User: The target is the antitoxin HipB from Aurantimicrobium, possibly just one domain of it: MSKDIVGYETQLAESIRAFRKSRGLSQADLAQKAGLDRKTINRIENGHYSPTMSNFFNISKALDVEPQDLLTPTVCTSS

The starting binder is this nanobody: DVQLVESGGGLVQPGGSLRLSCAASESIAGINVLAWYRQGPGEQRELVAVISSRGGTGYADSVKGRFTISRDNAKNMVYLLMSNLRPEDTAVYYCNRIDGEPWGQGTQVTVSS

How does it sit?

Model: Every structure and effect on binding here is a model's prediction, not a measurement. Numbering runs sequentially along each chain, with no antibody scheme.

The nanobody lies along a target helix. In CDR1, Gly30 and Asn32 hydrogen-bond to target Gln11, and Asn32 also bonds to target Ser15 and the Asp69 backbone. Binder Val33, Val50, Ser52 and Ile98 cover the target's Ala18–Phe19 patch, while framework Leu47 meets target Lys21 and Ser22. CDR2 hydrogen-bonds to target Asp69, and Asp99 in CDR3 forms salt bridges with target Arg17 and Lys21.

User: Following Tyr59→Leu in CDR2, how does the binder compare with the starting parent?

Model: It is predicted to bind comparably, so the parent stays. Either side chain only grazes target Ser22, which suggests the aromatic ring adds little.

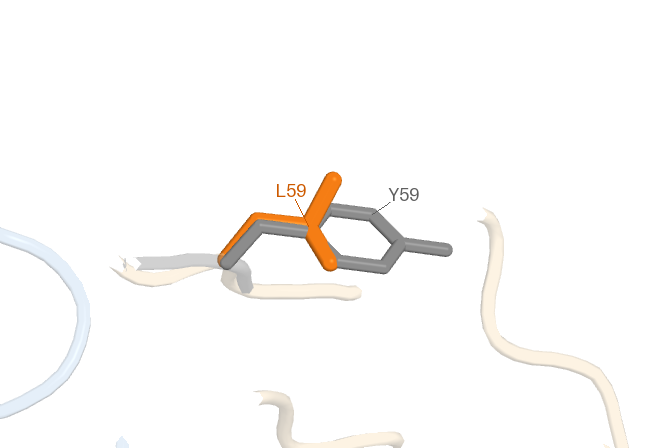
Tyr59→Leu, with the old side chain gray and the new one orange; target residues, blue in close-ups, are too distant to appear. In every panel, a dashed line is a polar contact in that particular model; the description keeps to bonds found in a majority of the models.

User: Describe how the Ser52→Phe variant, also in CDR2, binds.

Model: Far more weakly than the parent, by prediction, with no reliable pose. Serine fits against target Phe19 and hydrogen-bonds to target Asp69. A phenyl ring is probably too bulky for that space.

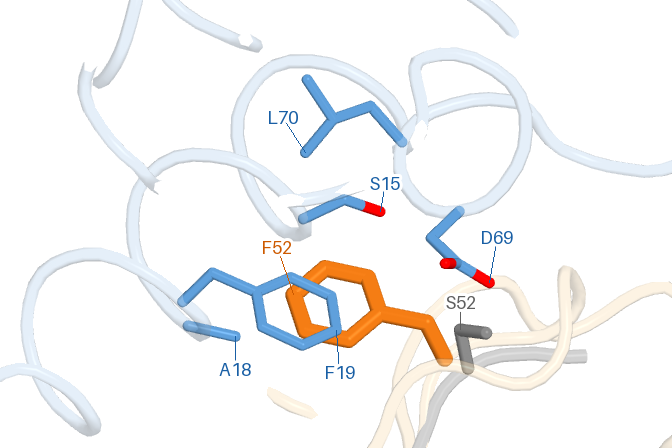
Ser52→Phe laid onto the parent's pose, with target Ser15, Ala18, Phe19, Asp69 and Leu70.

User: Give me a call on Gly100→Ser in CDR3: keep, cut, or indifferent?

Model: Keep; predicted binding improves, and this becomes the parent. Neither residue makes lasting contact with the target, so contacts don't explain the gain. Serine might stiffen the loop.

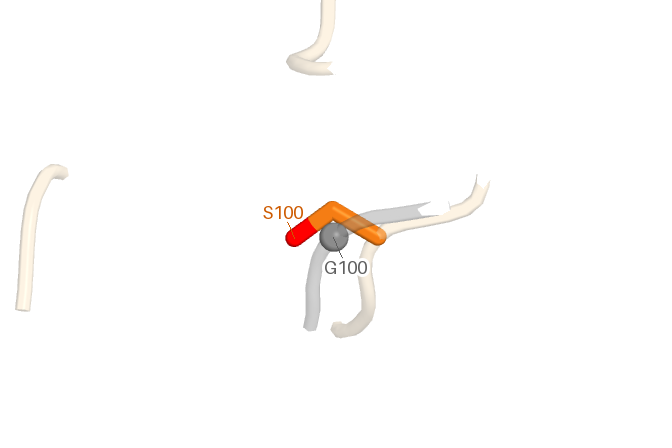
Gly100→Ser, with no target residue close enough to draw.

User: Is Gly30→His in CDR1 likely to make the binder stickier?

Model: No, likely unchanged, so it isn't adopted. The hydrogen bond to target Gln11 comes from the backbone, which histidine supplies just as glycine does.

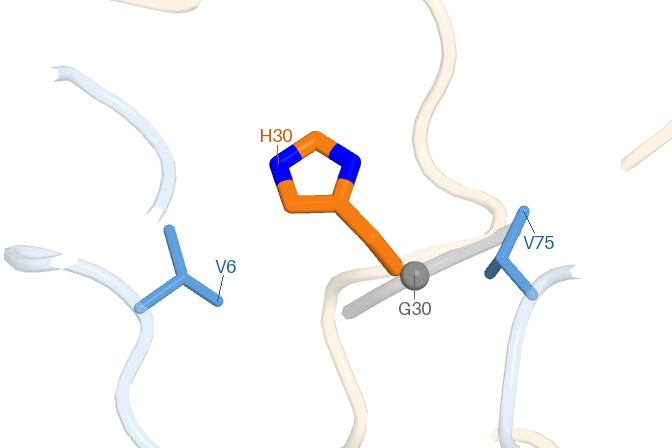
Gly30→His, with target Val6 and Val75.

User: After Ser52→Leu with Gly58→Phe, both in CDR2, how does the binder compare?

Model: It is predicted to bind far worse, and no dependable pose emerges. Leucine lacks the hydroxyl that bonds to target Asp69, and phenylalanine adds a ring where glycine just brushes target Phe19, Ser22 and Arg23. Either could crowd the interface.

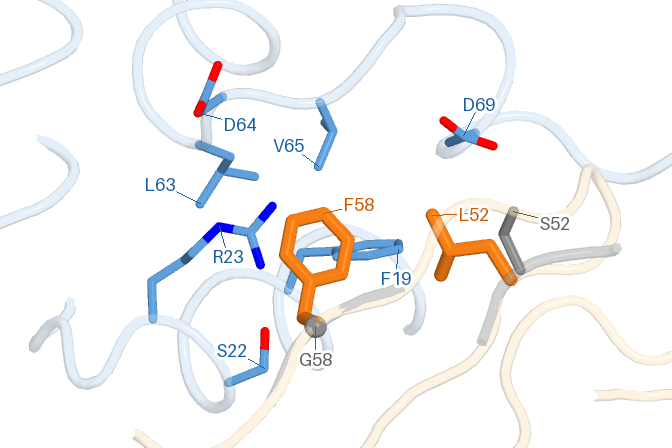
Ser52→Leu and Gly58→Phe laid onto the parent's pose, with target residues including Phe19, Ser22, Arg23 and Asp69.

User: How does the Arg97→Lys variant in CDR3 bind?

Model: More weakly than the parent, the model suggests. In the parent, arginine forms a salt bridge with target Glu14; lysine holds no lasting contact. The charge is the same, so arginine's reach and broad guanidinium group probably matter.

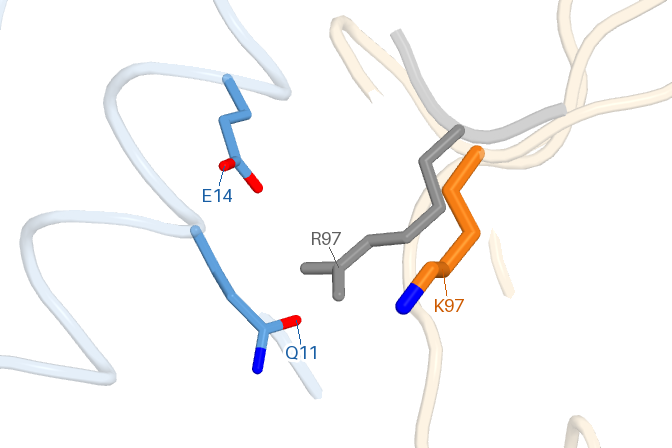
Arg97→Lys, with target Gln11 and Glu14.

User: Keep or cut Asn32→Ile in CDR1 together with Tyr59→Glu in CDR2?

Model: Cut; predicted binding worsens sharply, and the pose becomes uncertain. Isoleucine cannot replace asparagine's side-chain hydrogen bonds to target Ser15 and the Asp69 backbone. That seems a likelier cause than a change at Tyr59, which only skims target Ser22, but the new charge there may contribute.

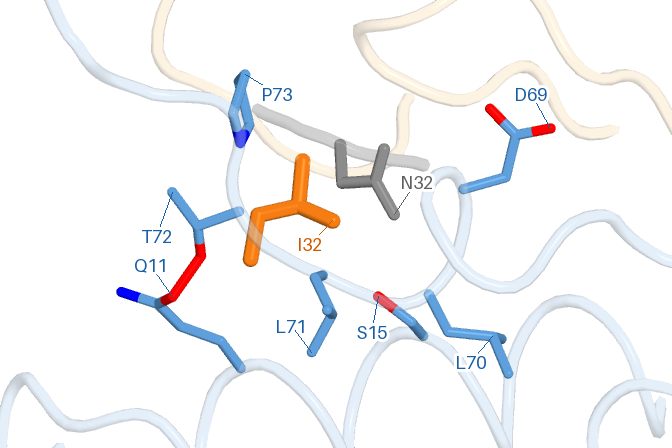
Asn32→Ile, with target Gln11, Ser15 and Asp69 through Pro73.

User: Are Tyr59→His in CDR2 and Asp99→Tyr in CDR3 likely to make it stickier?

Model: No, likely far less sticky, with no convincing pose. Tyr59 is marginal, whereas Asp99 pairs with target Arg17 and Lys21, as a neutral tyrosine cannot. Losing those salt bridges is the plausible cause, though this pair doesn't isolate it.

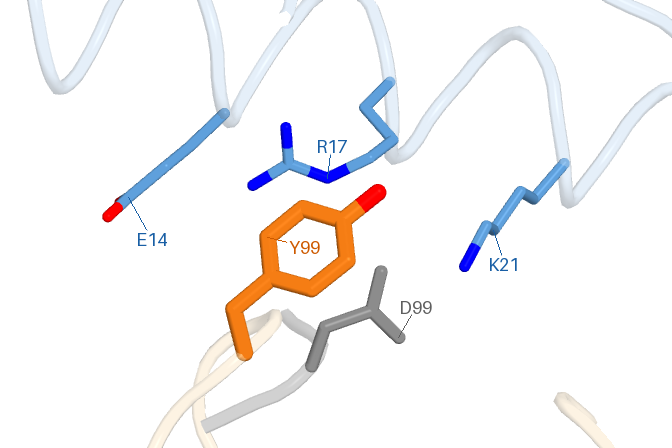
Asp99→Tyr laid onto the parent's pose, with target Glu14, Arg17 and Lys21.

User: Following Ser52→Asn and Thr57→Ile in CDR2, how does it compare?

Model: Predicted binding is worse. Asn52 still meets target Phe19 and hydrogen-bonds to target Ser15 and the Asp69 backbone, while position 57 stays at the fringe of target Phe19 and Arg23. But the pose shifts: binder Asn32 loses its bond to the target Asp69 backbone and gains one to target Glu14. The larger residue at 52 may be displacing CDR1.

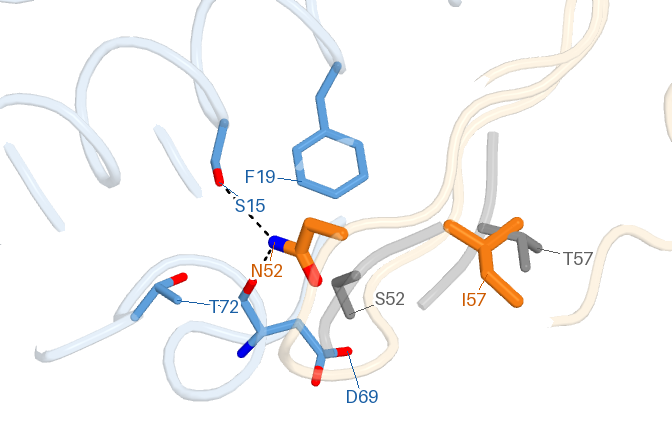
Ser52→Asn and Thr57→Ile, with target Ser15, Phe19, Asp69 and Thr72.

User: Describe the binding of the Ser53→Val variant in CDR2.

Model: It is expected to bind much as the parent does, and is set aside. Both residues rest against target Pro73, where extra hydrophobicity apparently earns nothing.

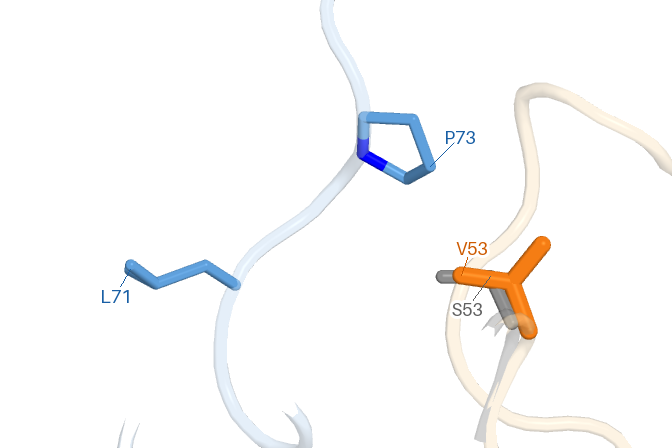
Ser53→Val, with target Leu71 and Pro73.

User: What's the call on Gly56→Lys in CDR2 with Ile98→Ser in CDR3?

Model: Keep; computed binding improves, making this the parent. Position 56 trades a backbone hydrogen bond to target Asp69 for a long side chain lying against target Phe19, Val65 and Asp69, despite the like charge of target Arg23 nearby. Position 98 goes from touching target Ala18 to touching Glu14.

Binder Val33 also gains contact with target Glu14 and Phe19, while CDR1's backbone bonds to target Gln11 disappear. The added packing may outweigh the lost bonds, but neither edit can take the credit alone.

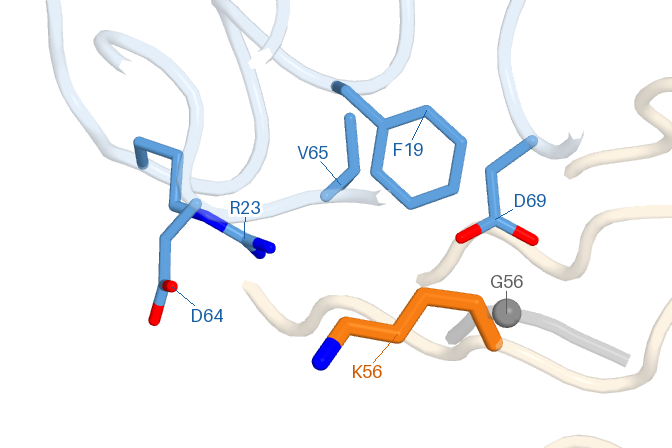
Gly56→Lys, with target Phe19, Arg23, Asp64, Val65 and Asp69.

User: Would Ser52→Asp plus Tyr59→Val, both in CDR2, make it stickier?

Model: No, likely far less sticky, and the model finds no trustworthy pose. Aspartate would put a negative charge beside target Asp69, where serine offers a hydrogen bond. Repulsion and crowding are reasonable suspects, although valine at the peripheral position 59 isn't cleared.

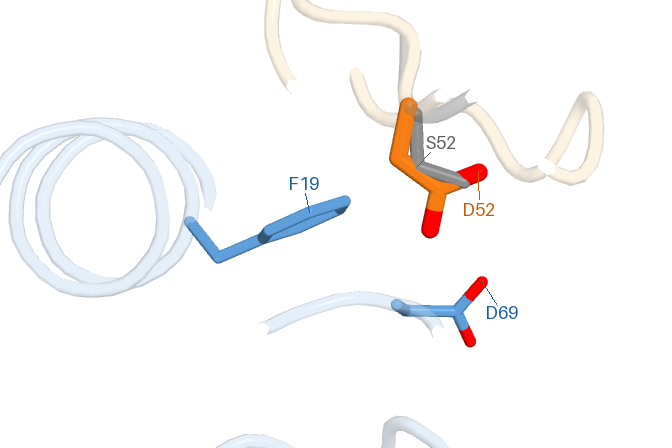
Ser52→Asp laid onto the parent's pose, with target Phe19 and Asp69.

User: With Ala29→Phe in CDR1, how does the binder compare?

Model: It binds comparably in the model, so the parent stands. Neither residue engages the target consistently, and binder Arg54 loses a contact with target Glu66 at no evident cost.

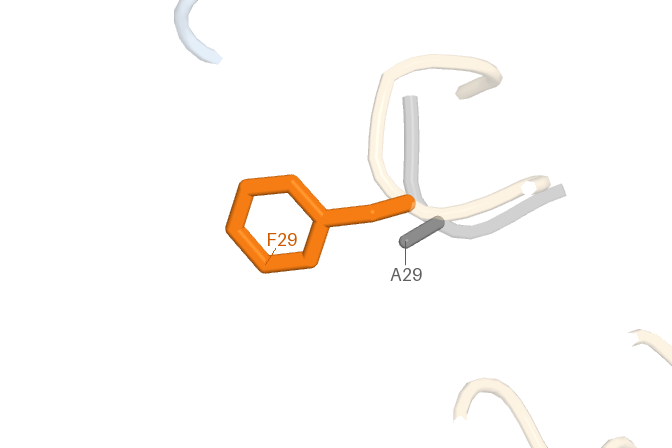
Ala29→Phe, with no target residue close enough to draw.

User: Describe how the Val50→Thr variant in CDR2 binds.

Model: It is predicted to bind far more weakly, without a credible pose. Valine sits on target Ala18 and Phe19. Threonine has nearly the same shape but swaps a methyl for a hydroxyl, so the likely cost is burying a polar group against a nonpolar patch.

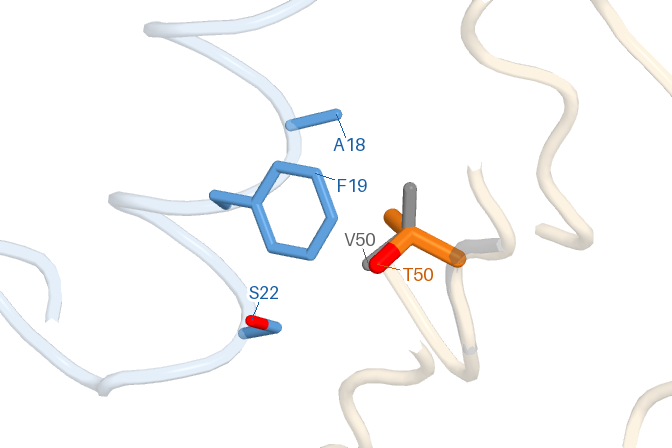
Val50→Thr laid onto the parent's pose, with target Ala18, Phe19 and Ser22.

User: Keep or cut Ser52→Ile in CDR2?

Model: Cut; predicted binding falls steeply. Isoleucine still touches target Phe19 and Asp69, without the hydrogen bond, and binder Lys56 gains a salt bridge to that aspartate. However, binder Asn32 loses its packing with target Gln11, and Val33 with target Glu14 and Phe19. The branched side chain may wedge CDR1 away.

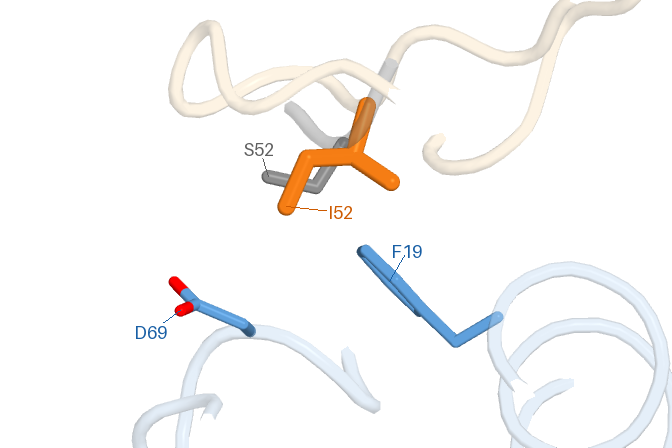
Ser52→Ile, with target Phe19 and Asp69.

User: Is Ser52→Ala likely to make the binder stickier?

Model: Yes, likely stickier, and it becomes the parent. Alanine keeps the contact with target Phe19 but gives up the hydrogen bond to target Asp69, and binder Arg54 loses its salt bridge there too. In return, binder Asn32 gains contact with target Leu71, and Val33 with target Ala18. Small size at this CDR2 position thus seems to matter more than the hydroxyl, perhaps by letting CDR1 settle closer.

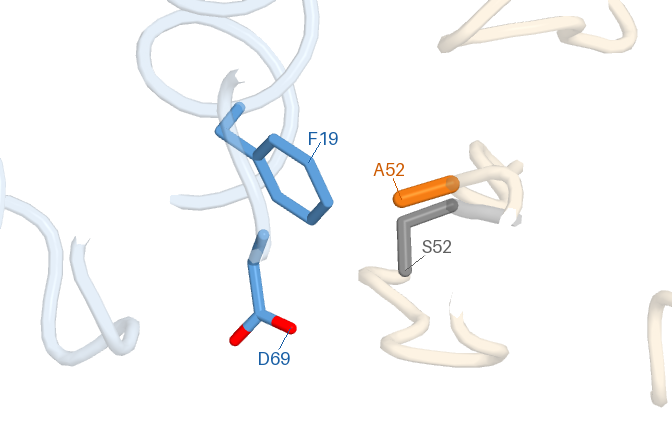
Ser52→Ala, with target Phe19 and Asp69.

User: How does Tyr59→Leu in CDR2 compare on this parent?

Model: Predicted binding is again comparable, and tyrosine stays. Both residues still make only glancing contact with target Ser22.

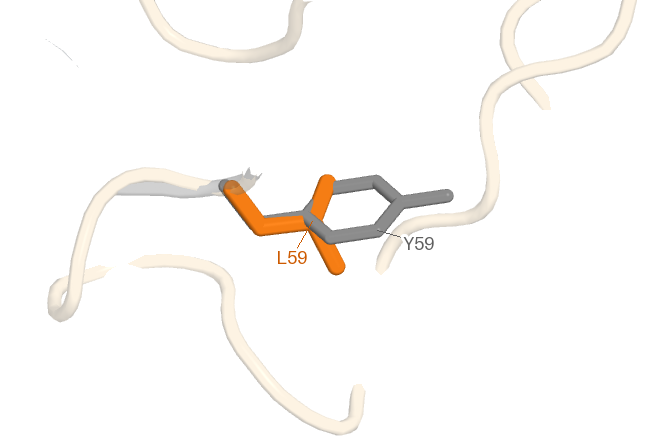
Tyr59→Leu, with no target residue close enough to draw.

User: Describe how the Asn32→Leu variant in CDR1 binds.

Model: More weakly than the parent, according to the model. Leucine fills the same site among target Gln11, Leu71 and Thr72, and CDR1 regains backbone bonds to that glutamine. Yet the hydrogen bonds to target Ser15 and the Asp69 and Leu70 backbones vanish, and binder Val33 loses contact with target Ala18 and Phe19. The site appears to need a polar amide.

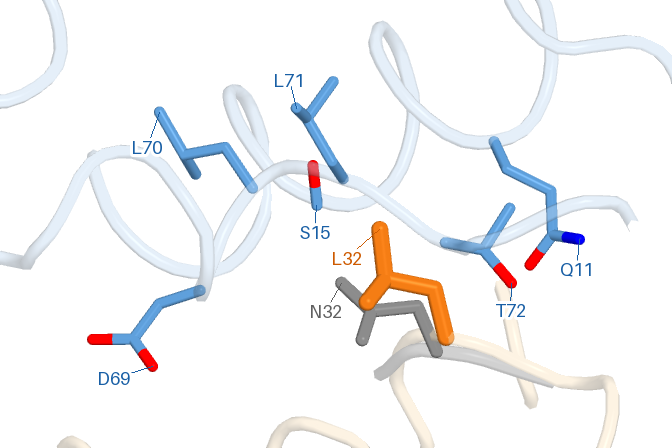
Asn32→Leu, with target Gln11, Ser15 and Asp69 through Thr72.

User: Give me a call on Lys56→Arg in CDR2.

Model: Indifferent; predicted binding is flat, so lysine stays. Arginine keeps the packing against target Phe19, Val65 and Asp69 and adds a salt bridge to Asp69. The shared packing may count for more than that charge pair.

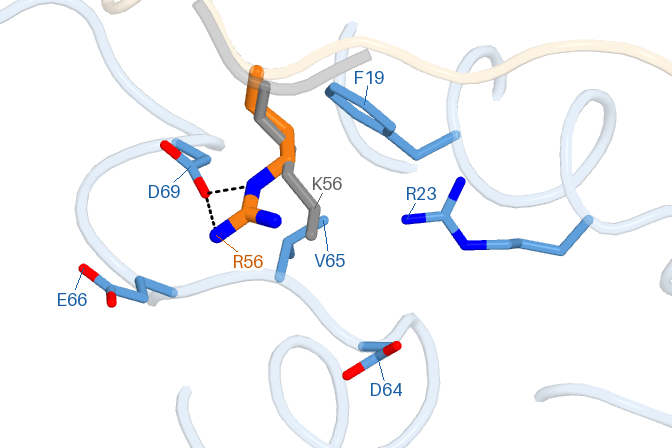
Lys56→Arg, with target Phe19, Arg23, Asp64, Val65, Glu66 and Asp69.

User: Which design comes out best overall?

Model: The one carrying Ser52→Ala, Gly56→Lys, Ile98→Ser and Gly100→Ser. It is predicted to bind far better than the start, with a confidently modelled interface: DVQLVESGGGLVQPGGSLRLSCAASESIAGINVLAWYRQGPGEQRELVAVIASRGKTGYADSVKGRFTISRDNAKNMVYLLMSNLRPEDTAVYYCNRSDSEPWGQGTQVTVSS

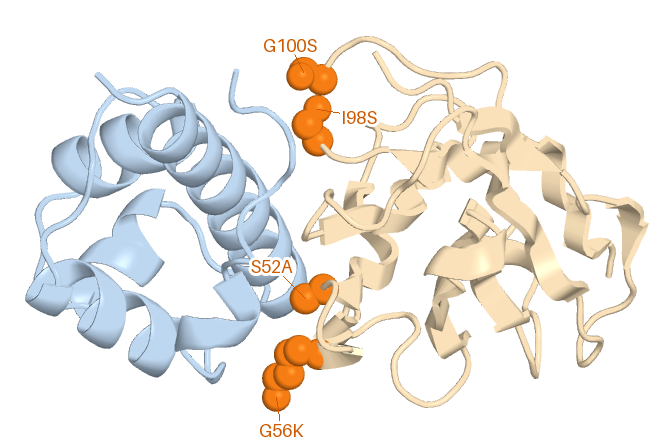
The whole final complex, with the target pale blue, the binder pale orange and the side chains that differ from the start as orange spheres.

User: What does this target want from a binder?

Model: The predictions favor a close, nonpolar fit over target Ala18 and Phe19, supplied by binder Val33, Val50 and a very small residue at 52, best as alanine. Lysine or arginine at 56 extends that cover toward target Val65 and Asp69.

Around this core, they favor specific polar partners: binder Asn32 for target Ser15 and the Asp69–Leu70 backbone, Arg97 for target Glu14 and, less directly tested, Asp99 for target Arg17 and Lys21. Serine at 100 helps for unclear reasons, and serine at 98 is supported only alongside Lys56. Binder positions 29, 30, 53 and 59 tolerate the single edits tried, without gain.

The predictions argue against anything larger than serine at 52, a hydroxyl at 50, a hydrophobic replacement at 32 and lysine at 97.